Designing a minibinder for an actinomycete GGDEF protein

The target, a diguanylate cyclase (GGDEF) domain-containing protein from Actinomycetes: MHLCEWMSTSTPLPRRASRSAATLGTATVAAAAGWAATAYRLRMRTRQLARAHRDPVTGLLTRTGFEAAAVRTLTKANAVGLLDLDGFKPINDTHGHRVLRTVARRLDAELGTAAVTGRLGGDELAFVARLSDLDQLDRLLSALTAPITLPDLGRPLHVGVSLGITTVTTPAPDLNEALDGADLAMYEAKTHRVGWRVHSPQTVPEFQKAVLRPPPCEGEPSGLMPTDTARR

The starting design, an 86-residue minibinder: MKFLKLDLVVKLIEYKGEPYYSVEVTTPGAPNLAVPVNAANPREAVEYFIEVLRFYDGVSYRITEFEPLPPDEDGVVARVKLERLD

Predicted structure:
């Protein structure tokens, strides 16, 4: 796309060959050759970048491709997500990448073309999307974990997924900060063996950080025994 | 989120050596939702949780009960009840 704006430029040549016209003709040919070489290098660089942006295993964006596409999509999104497959190494050792490819295809299909999806490494898949509601996360998880039929297996394969998202508000956050929040949520989902979690990136005022994490017994009022009477 | 009343717990959790609160729905039959947050205290963590519901689901809740607890073996530091405003 950006290359097309360059290639429309041309330089007219002088008409008759005299010593001045020959000098101008030579300079015009050299300038046109310089522009052609530049256009070729830009075209080759663009092809190199496109090849670096797709993961050959899953067909999703690579980390580099995901980061580049996410910059544009974050302004329209309300969520950044991370997910991984529960017990990926044994699954991959037994069945190869067919399982990861299936989950990746389902992720891409379920979120649609407005979302950006990528493989960040190993079994980690990422997305930038606009969710219509939290129930969409249950539908997404159900689609991702649907039984997988492999031609050499007599039974459907069941694979768990741990999913974390972080809330994206306006103005859009730094992508790495959003990914860190999604990772916290995914970590909690994995640790508790539940399907998905949502991180809120709300921050406390700097003044209040000094009291944020006091020792449990020292900085917080005790609410011990009053709870039994409050239920009455 | 379609429930008129929600039961929550606030848990203290750890991630990469840093403490966080996680606000978890315990209402029977409700979605398995929890929200880890960096909040100053359990009540503020619940306010962030309420904002997540408003942001994605367009529903507003208020706190009707807030029962602080001494930390237990699961890290629960509060029980909370919410009621839908609309």
């Amino acid at each position: 796309m950006h290359l097309c704006e360059w290639m429309s430029t041309s330089t007219p040549l002088p008409r008759r060959a005299s010593r001045s016209a020959a000098t101008l003709g030579t300079a015009t040919v050299a300038a046109a050759a310089g522009w052609a070489a530049t256009a070729y290098r830009l075209r080759m660089r663009t092809r190199q970048l496109a090849r670096a942006h797709r993961d050959p295993v899953t067909g999703l964006l690579t980390r580099t491709g995901f980061e580049a596409a996410a910059v544009r999509t974050l302004t329209k999104a309300n969520a950044v997500g991370l997910l991984d497959l529960d017990g990926f190494k044994p699954i991959n050792d037994t069945h190869g990448h067919r399982v990861l490819r299936t989950v990746a295809r389902r992720l891409d299909a379920e979120l649609g073309t407005a979302a950006v999806t990528g493989r960040l490494g190993g079994d980690e898949l990422a997305f930038v999307a606009r969710l219509s509601d939290l129930d969409q996360l249950d539908r997404l998880l159900s689609a991702l974990t649907a039984p997988i039929t492999l031609p050499d297996l007599g039974r459907p394969l069941h694979v768990g997924v741990s999913l974390g998202i972080t809330t994206v508000t306006t103005p859009a956050p730094d992508l790495n900060e959003a990914l860190d929040g999604a990772d916290l949520a995914m970590y909690e989902a994995k640790t508790h063996r539940v399907g998905w979690r949502v991180h809120s990136p709300q921050t406390v005022p700097e003044f209040q950080k000094a009291v944020l994490r006091p020792p449990p017994c020292e900085g917080e009022p005790s609410g011990l025994m009053p709870t039994d009477t409050a239920r009455r | 989120m379609k429930f008129l009343k929600l039961d929550l717990v606030v848990k203290l959790i750890e991630y990469k050596g840093e403490p966080y609160y996680s606000v978890e729905v315990t209402t029977p039959g409700a979605p398995n939702l929890a929200v880890p947050v960096n909040a100053a205290n359990p009540r503020e963590a619940v306010e962030y949780f309420i904002e997540v519901l408003r942001f994605y689901d367009g529903v507003s809740y208020r706190i009707t009960e807030f029962e602080p607890l001494p930390p237990d073996e699961d890290g629960v530091v509060a029980r909370v009840k919410l009621e839908r405003l609309d």

The binder's third strand lies along target residues W196 to H199. Its first two strands face a target helix bearing D183, L184, Y187 and E188, while its helix reaches a largely hydrophobic patch around target L131, L134 and I165. All structures and binding outcomes here are computed, not measured. Mutations are always in the binder, and each variant is built on the baseline, the best design so far.

Variant 1 combines L33P and F55T. L33, on the third strand, rests against target W196 and V198, and F55, on the helix, against target N78, T167 and T169. It seems from the prediction that this variant binds far less strongly than the baseline, with no reliable pose. Proline may distort the strand and threonine offers less hydrophobic surface, but their effects cannot be separated.

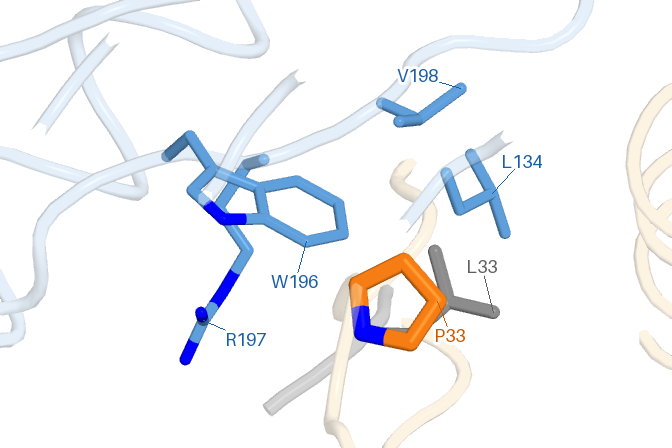
L33P near target W196, R197 and V198, with the old side chain in gray, the new one in orange and target residues in blue. The close-ups each come from a single predicted structure, whose polar contacts are dashed; the text counts only contacts that most of the models share.

Variant 2 carries Y15I, E44L, E67L and P68L. Y15, on the first strand, hydrogen bonds to target D183 and lies against L184 and Y187. E44 grazes target V204, and the other two make no lasting contact. On this prediction, the set would make binding much weaker. I15 still touches L184 and Y187 but has no hydroxyl for D183, a plausible part of the cost. The binder also shifts, losing the backbone hydrogen bond from its N32 to target R197.

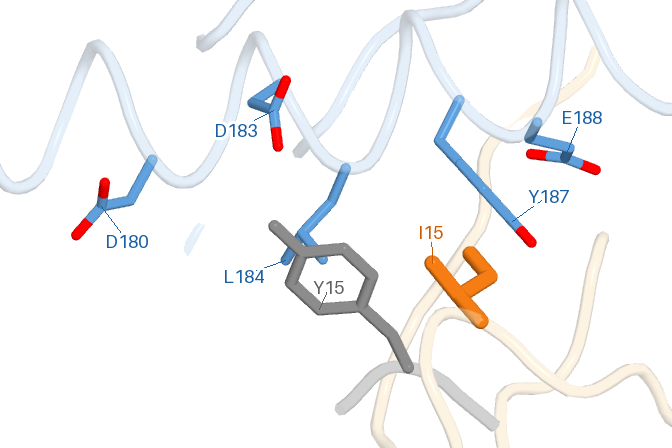
Y15I beside target D183, L184 and Y187.

Variant 3 brings N38D, L53W, E67Y and P70G. Loop residue N38 brushes target Q202, V204 and L212, helix residue L53 brushes target L134, and the others are out of contact. The predicted direction for binding is sharply downward. D38 and W53 now press on L212 and L134 respectively, but binder L33 leaves target W196 and V198. The bulky tryptophan may help push the binder out of position.

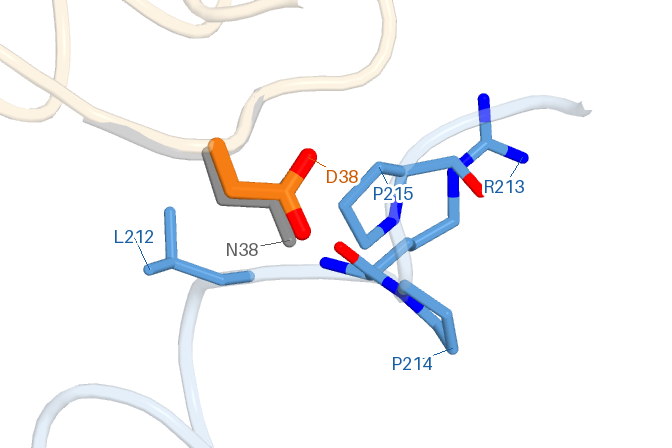
N38D near target L212 and R213, with the old binder overlaid on the new pose.

Variant 4 pairs P36R with L69M. P36, on the third strand, nestles against target L184, A185 and H199, while L69 has no regular partner. How does the pair do? It hurts predicted binding. R36 makes a salt bridge to target E188 and backbone hydrogen bonds to V198 and S200, yet gives up A185 and H199. A long, charged side chain may fit this spot less well than a compact one.

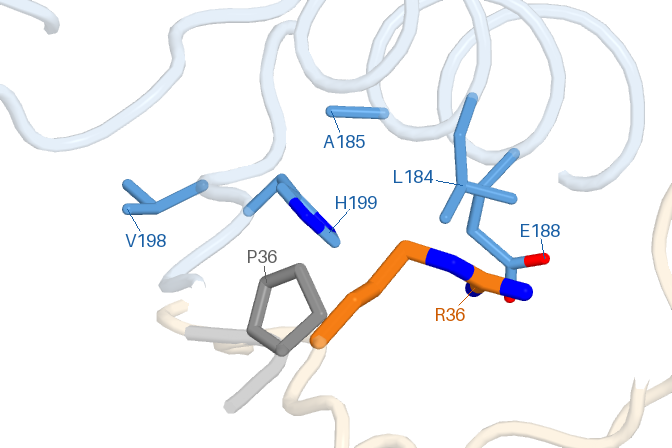
P36R among target L184, A185, E188 and H199.

Variant 5 has E14D, E24N, Y48F and D57P. The glutamates skim target Y187 and R197 respectively. On the helix, Y48 touches target Q202 and hydrogen bonds to the T203 backbone, and D57 touches target L134 and bonds to its backbone. Introduced into the baseline, these produce a large loss in predicted binding, and no dependable pose. Both side-chain hydrogen-bonding groups are gone, and proline may also disturb the helix.

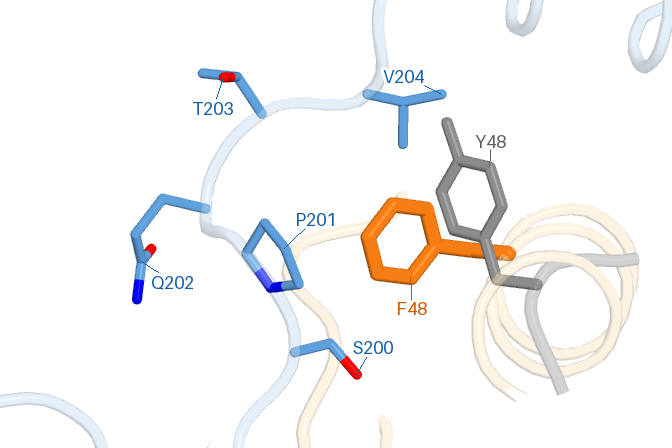
Y48F near target Q202 and T203.

Variant 6 makes L12I, Y21F, A40L and E44F. L12 and Y21 do not engage the target, while A40 and E44 lightly touch target V204, and A40 also V211. This variant appears to bind less strongly than the baseline in the model. None of the new residues holds a contact, so the added hydrophobic surface seems to find no partner. The pose moves, but the contacts do not explain the decline.

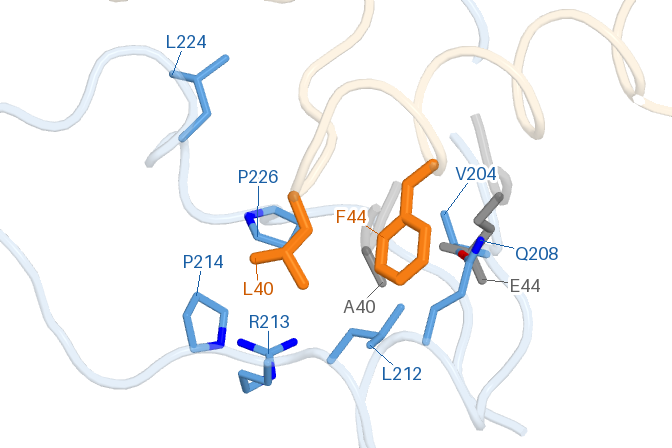
A40L and E44F near target V204, Q208 and L212.

Variant 7 joins L12D, on the first strand, with P70F, in a loop. Neither original residue has a stable target contact. The pair is predicted to weaken binding. The replacements make no such contact either, though the binder shifts. An effect on its own fold is possible, since aspartate is a poor strand former.

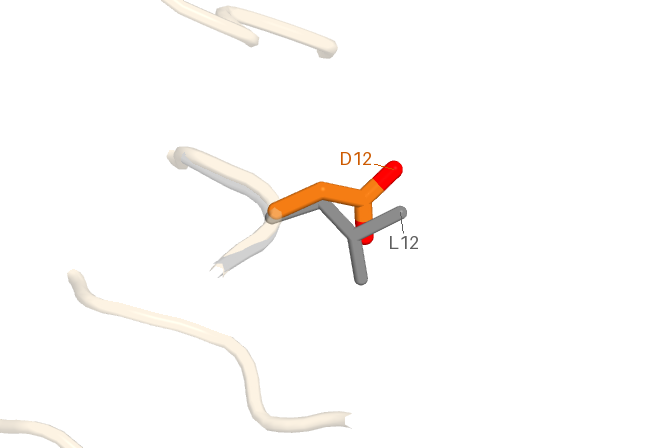
L12D, with the old binder overlaid on the new pose and no target residue close enough to draw.

Variant 8 contains E44K and P68S. E44 sits at the edge of target V204, and P68, on the fourth strand, is clear of the target. In short, predicted binding stays about level, and the baseline is kept. The pose shifts and neither new residue settles on the target, suggesting that the charge at position 44 matters little in this design.

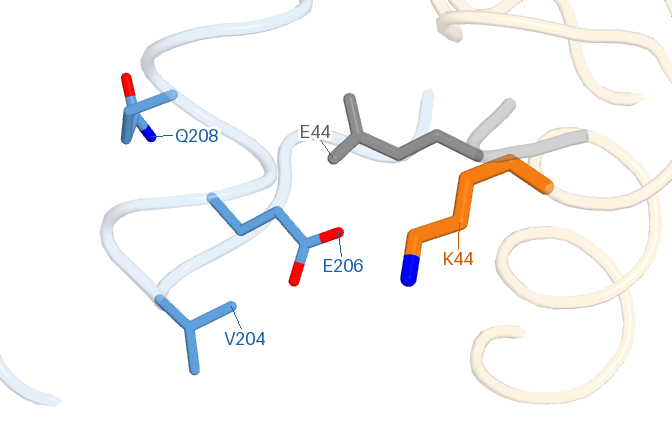
E44K near target V204, E206 and Q208.

Variant 9 combines Y15K and P19F. Y15 is the tyrosine against target D183, L184 and Y187, and P19 has no persistent contact. These mutations badly hurt predicted binding, leaving no trustworthy pose. Lysine could in principle pair with D183, but it lacks a ring to cover the neighboring residues. That fits variant 2, although P19F may contribute.

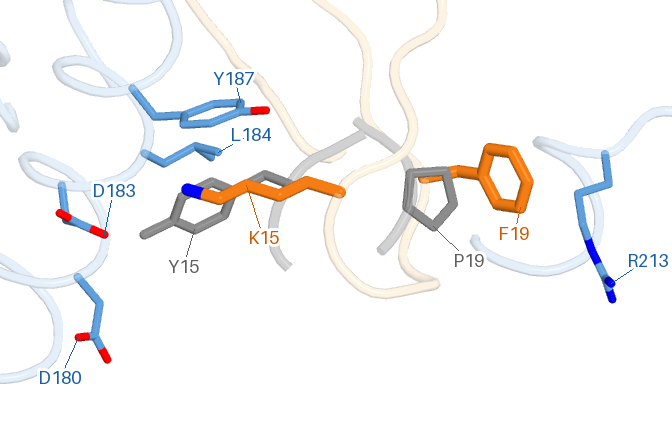
Y15K and P19F, with target D183, L184 and Y187.

Variant 10 carries E24N, P31E, P36A and Y56E. E24 grazes target R197, P31 grazes target D135 and D138, and P36 meets target L184, A185 and H199. Y56, on the helix, lies among target L131, L134, I165 and T167 and hydrogen bonds to the N78 backbone. Together they produce a steep loss in computed binding, with no credible pose. Putting a charge into the hydrophobic patch is one likely cause, and E31 could also be repelled by the aspartates.

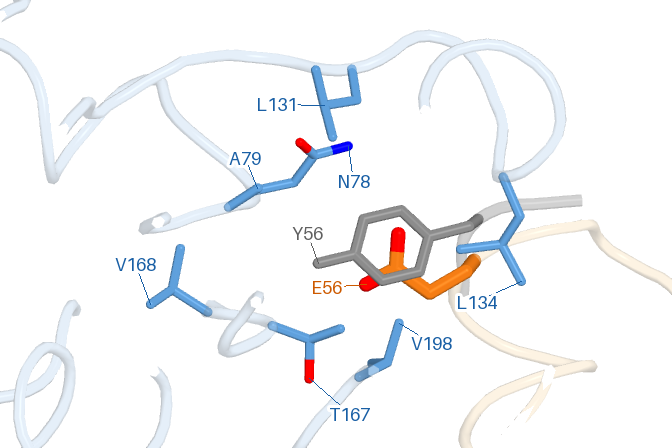
Y56E among target N78, L131, L134 and T167.

Variant 11 brings P19K, A39F, D57N and E67R. Only D57 contacts the target, at L134. The model suggests that this variant binds much less strongly than the baseline. N57 preserves both the packing and the hydrogen bond, and F39 just reaches target Q202. Elsewhere, binder N32 loses its backbone bond to target R197, and binder P36 and Y56 lose target A185 and I165 respectively. The cost may lie in this shift, whose cause is unclear.

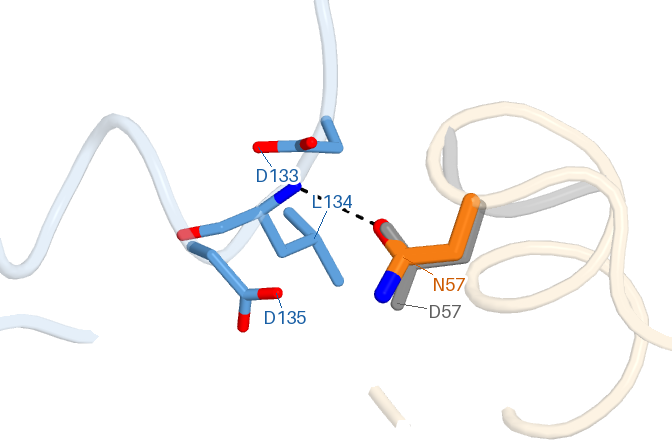
D57N beside target D133, L134 and D135.

Variant 12 has P19D, Y21V, Y48R and D57M. The first two positions are out of contact, Y48 meets target Q202 and T203, and D57 bonds to the backbone of target L134. By this prediction, binding would be far weaker, and no pose is well defined. Methionine cannot reproduce aspartate's hydrogen bond, but changes to the binder's second strand could matter too.

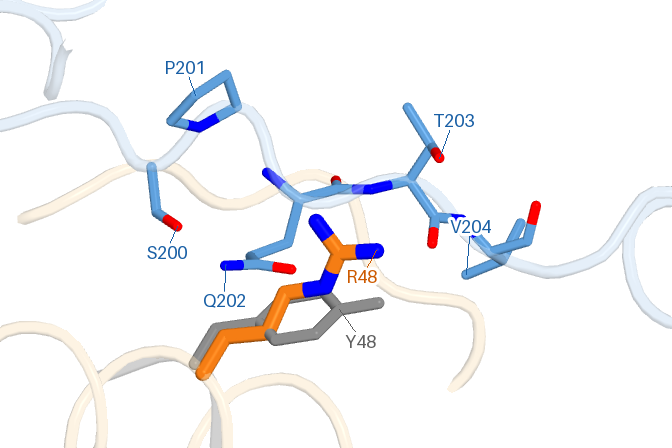
Y48R near target Q202 and T203, with the variant overlaid on the earlier design's pose.

Variant 13 makes Y20M, N32L, L33A and F55L. Y20 leans on target L184, and N32 touches target V194 and hydrogen bonds to R197. L33 covers target W196 and V198, and F55 meets target N78, T167 and T169. The computed trend in binding is steeply downward, with no convincing pose. Losing both the polar side chain at 32 and the bulk at 33 may loosen the hold on the target strand.

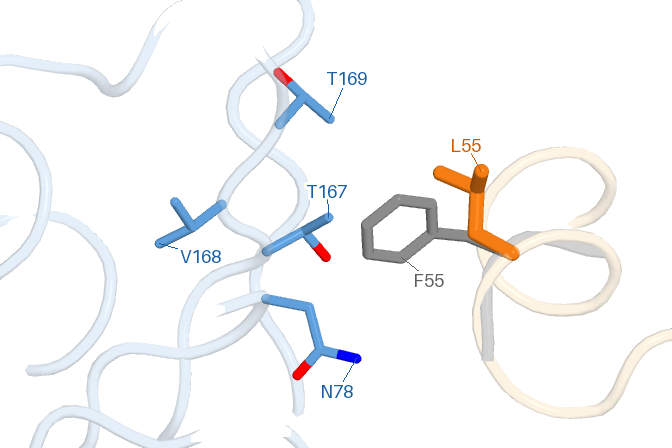
F55L near target N78, T167 and T169, with the variant overlaid on the earlier design's pose.

Variant 14 contains Y48A, F55L, Y56F and R62E. Y48 contacts target Q202 and T203, F55 target N78, T167 and T169, and Y56 the hydrophobic patch and the N78 backbone. R62 is out of contact. This set helps predicted binding and becomes the baseline. F56 gives up the hydrogen bond but keeps the packing and adds target A79 and D133, while A48 and L55 retain only glancing contacts. Binder N38 gains a hydrogen bond to target H199, though binder S22 and A34 lose theirs to target E188 and V198. Smaller neighbors may let the nonpolar ring settle better, but no single mutation can be credited.

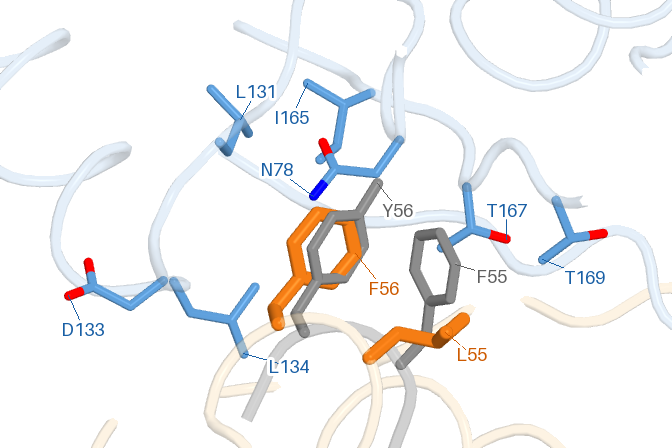
Y56F and F55L by target N78, L131, L134, I165 and T167.

Variant 15 pairs N32S with A40G. N32 hydrogen bonds to target R197, including through backbone, and A40 brushes target V204 and L212. Added to the new baseline, they produce a loss in predicted binding. S32 keeps a hydrogen bond to R197, but the backbone one disappears, and binder V37 leaves target S200. Serine may hold the loop less well, and glycine may add unhelpful flexibility.

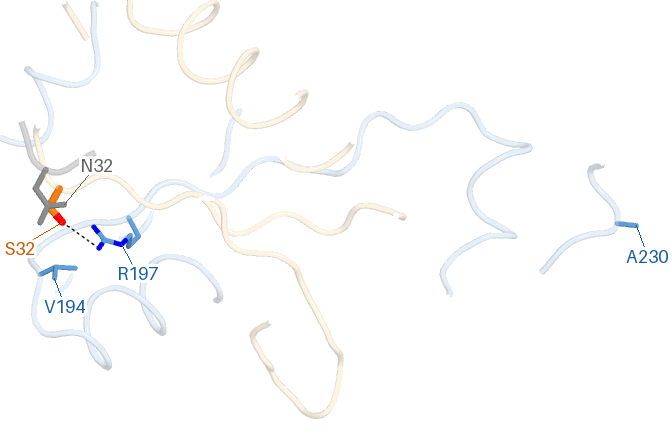
N32S near target V194 and R197.

Variant 16 combines P36V and V37S. In this baseline, P36 rests on target L184, V198 and H199 and has a backbone hydrogen bond to S200, which V37 also touches. The variant is predicted to bind more strongly, and both mutations carry forward. V36 fits against target L184, A185, E188 and H199 and pairs with the backbone of both V198 and S200, while S37 stays on S200. Binder V52 gains target L134 and V198, and binder P68 reaches target P221. Valine probably helps by supplying the backbone NH that proline lacks while staying compact, unlike the arginine of variant 4, though S37 may contribute.

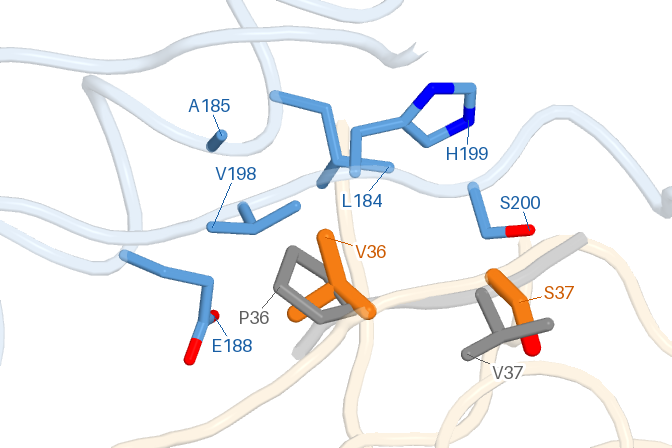
P36V and V37S along target V198, H199 and S200, with the old binder overlaid on the new pose.

Variant 17 carries V36A, A39I, E44A and E47H. V36 sits between the target's helix and strand, A39 skims target Q202, E44 now hydrogen bonds to Q202, and E47 is out of contact. On this prediction, binding would be weaker. A36 keeps the backbone pairing but loses valine's packing, and A44 loses the bond to Q202. Binder F56 also slips off target I165. Strand pairing alone seems not to be enough at position 36.

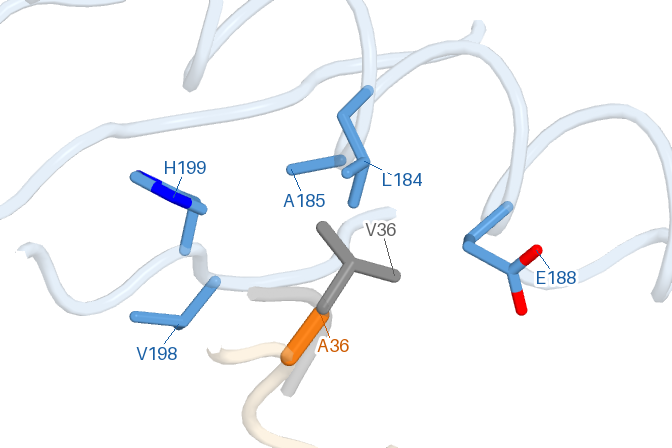
V36A among target L184, A185, E188 and H199.

The best design is variant 16, which carries P36V, V37S, Y48A, F55L, Y56F and R62E. Its modelled interface is confident, and it is predicted to bind far better than the start.

Its sequence: MKFLKLDLVVKLIEYKGEPYYSVEVTTPGAPNLAVVSNAANPREAVEAFIEVLRLFDGVSYEITEFEPLPPDEDGVVARVKLERLD

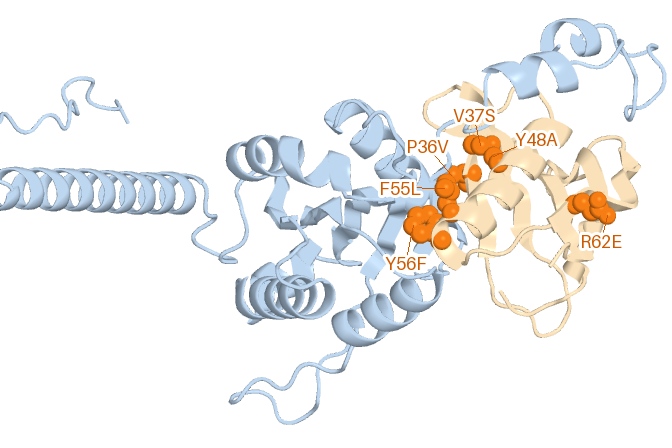
The final complex, with the target in pale blue, the binder in pale orange and side chains that differ from the start as orange spheres.

So what does this target want? The predictions favor a binder strand paired with target V198 and S200, with a compact hydrophobic residue such as valine at position 36 to fill the space by L184, A185 and H199. They favor phenylalanine at binder position 56 in the patch formed by target L131, L134 and I165, supported by binder V52, with smaller residues tolerated at 48 and 55.

Around that core, the favored design keeps Y15 for both packing and hydrogen bonding at target D183, N32 for target R197, a hydrophobic L33 against target W196, and a hydrogen-bond acceptor at 57 for the target L134 backbone. Binder N38 and E44 add polar links to target H199 and Q202.

The predictions disfavor charge at 36 or 56, proline or alanine at 33, and replacing Y15. Added hydrophobic bulk on the periphery brings no predicted benefit, and a new salt bridge does not guarantee one. Because every variant changes several residues, these preferences are inferences from combinations.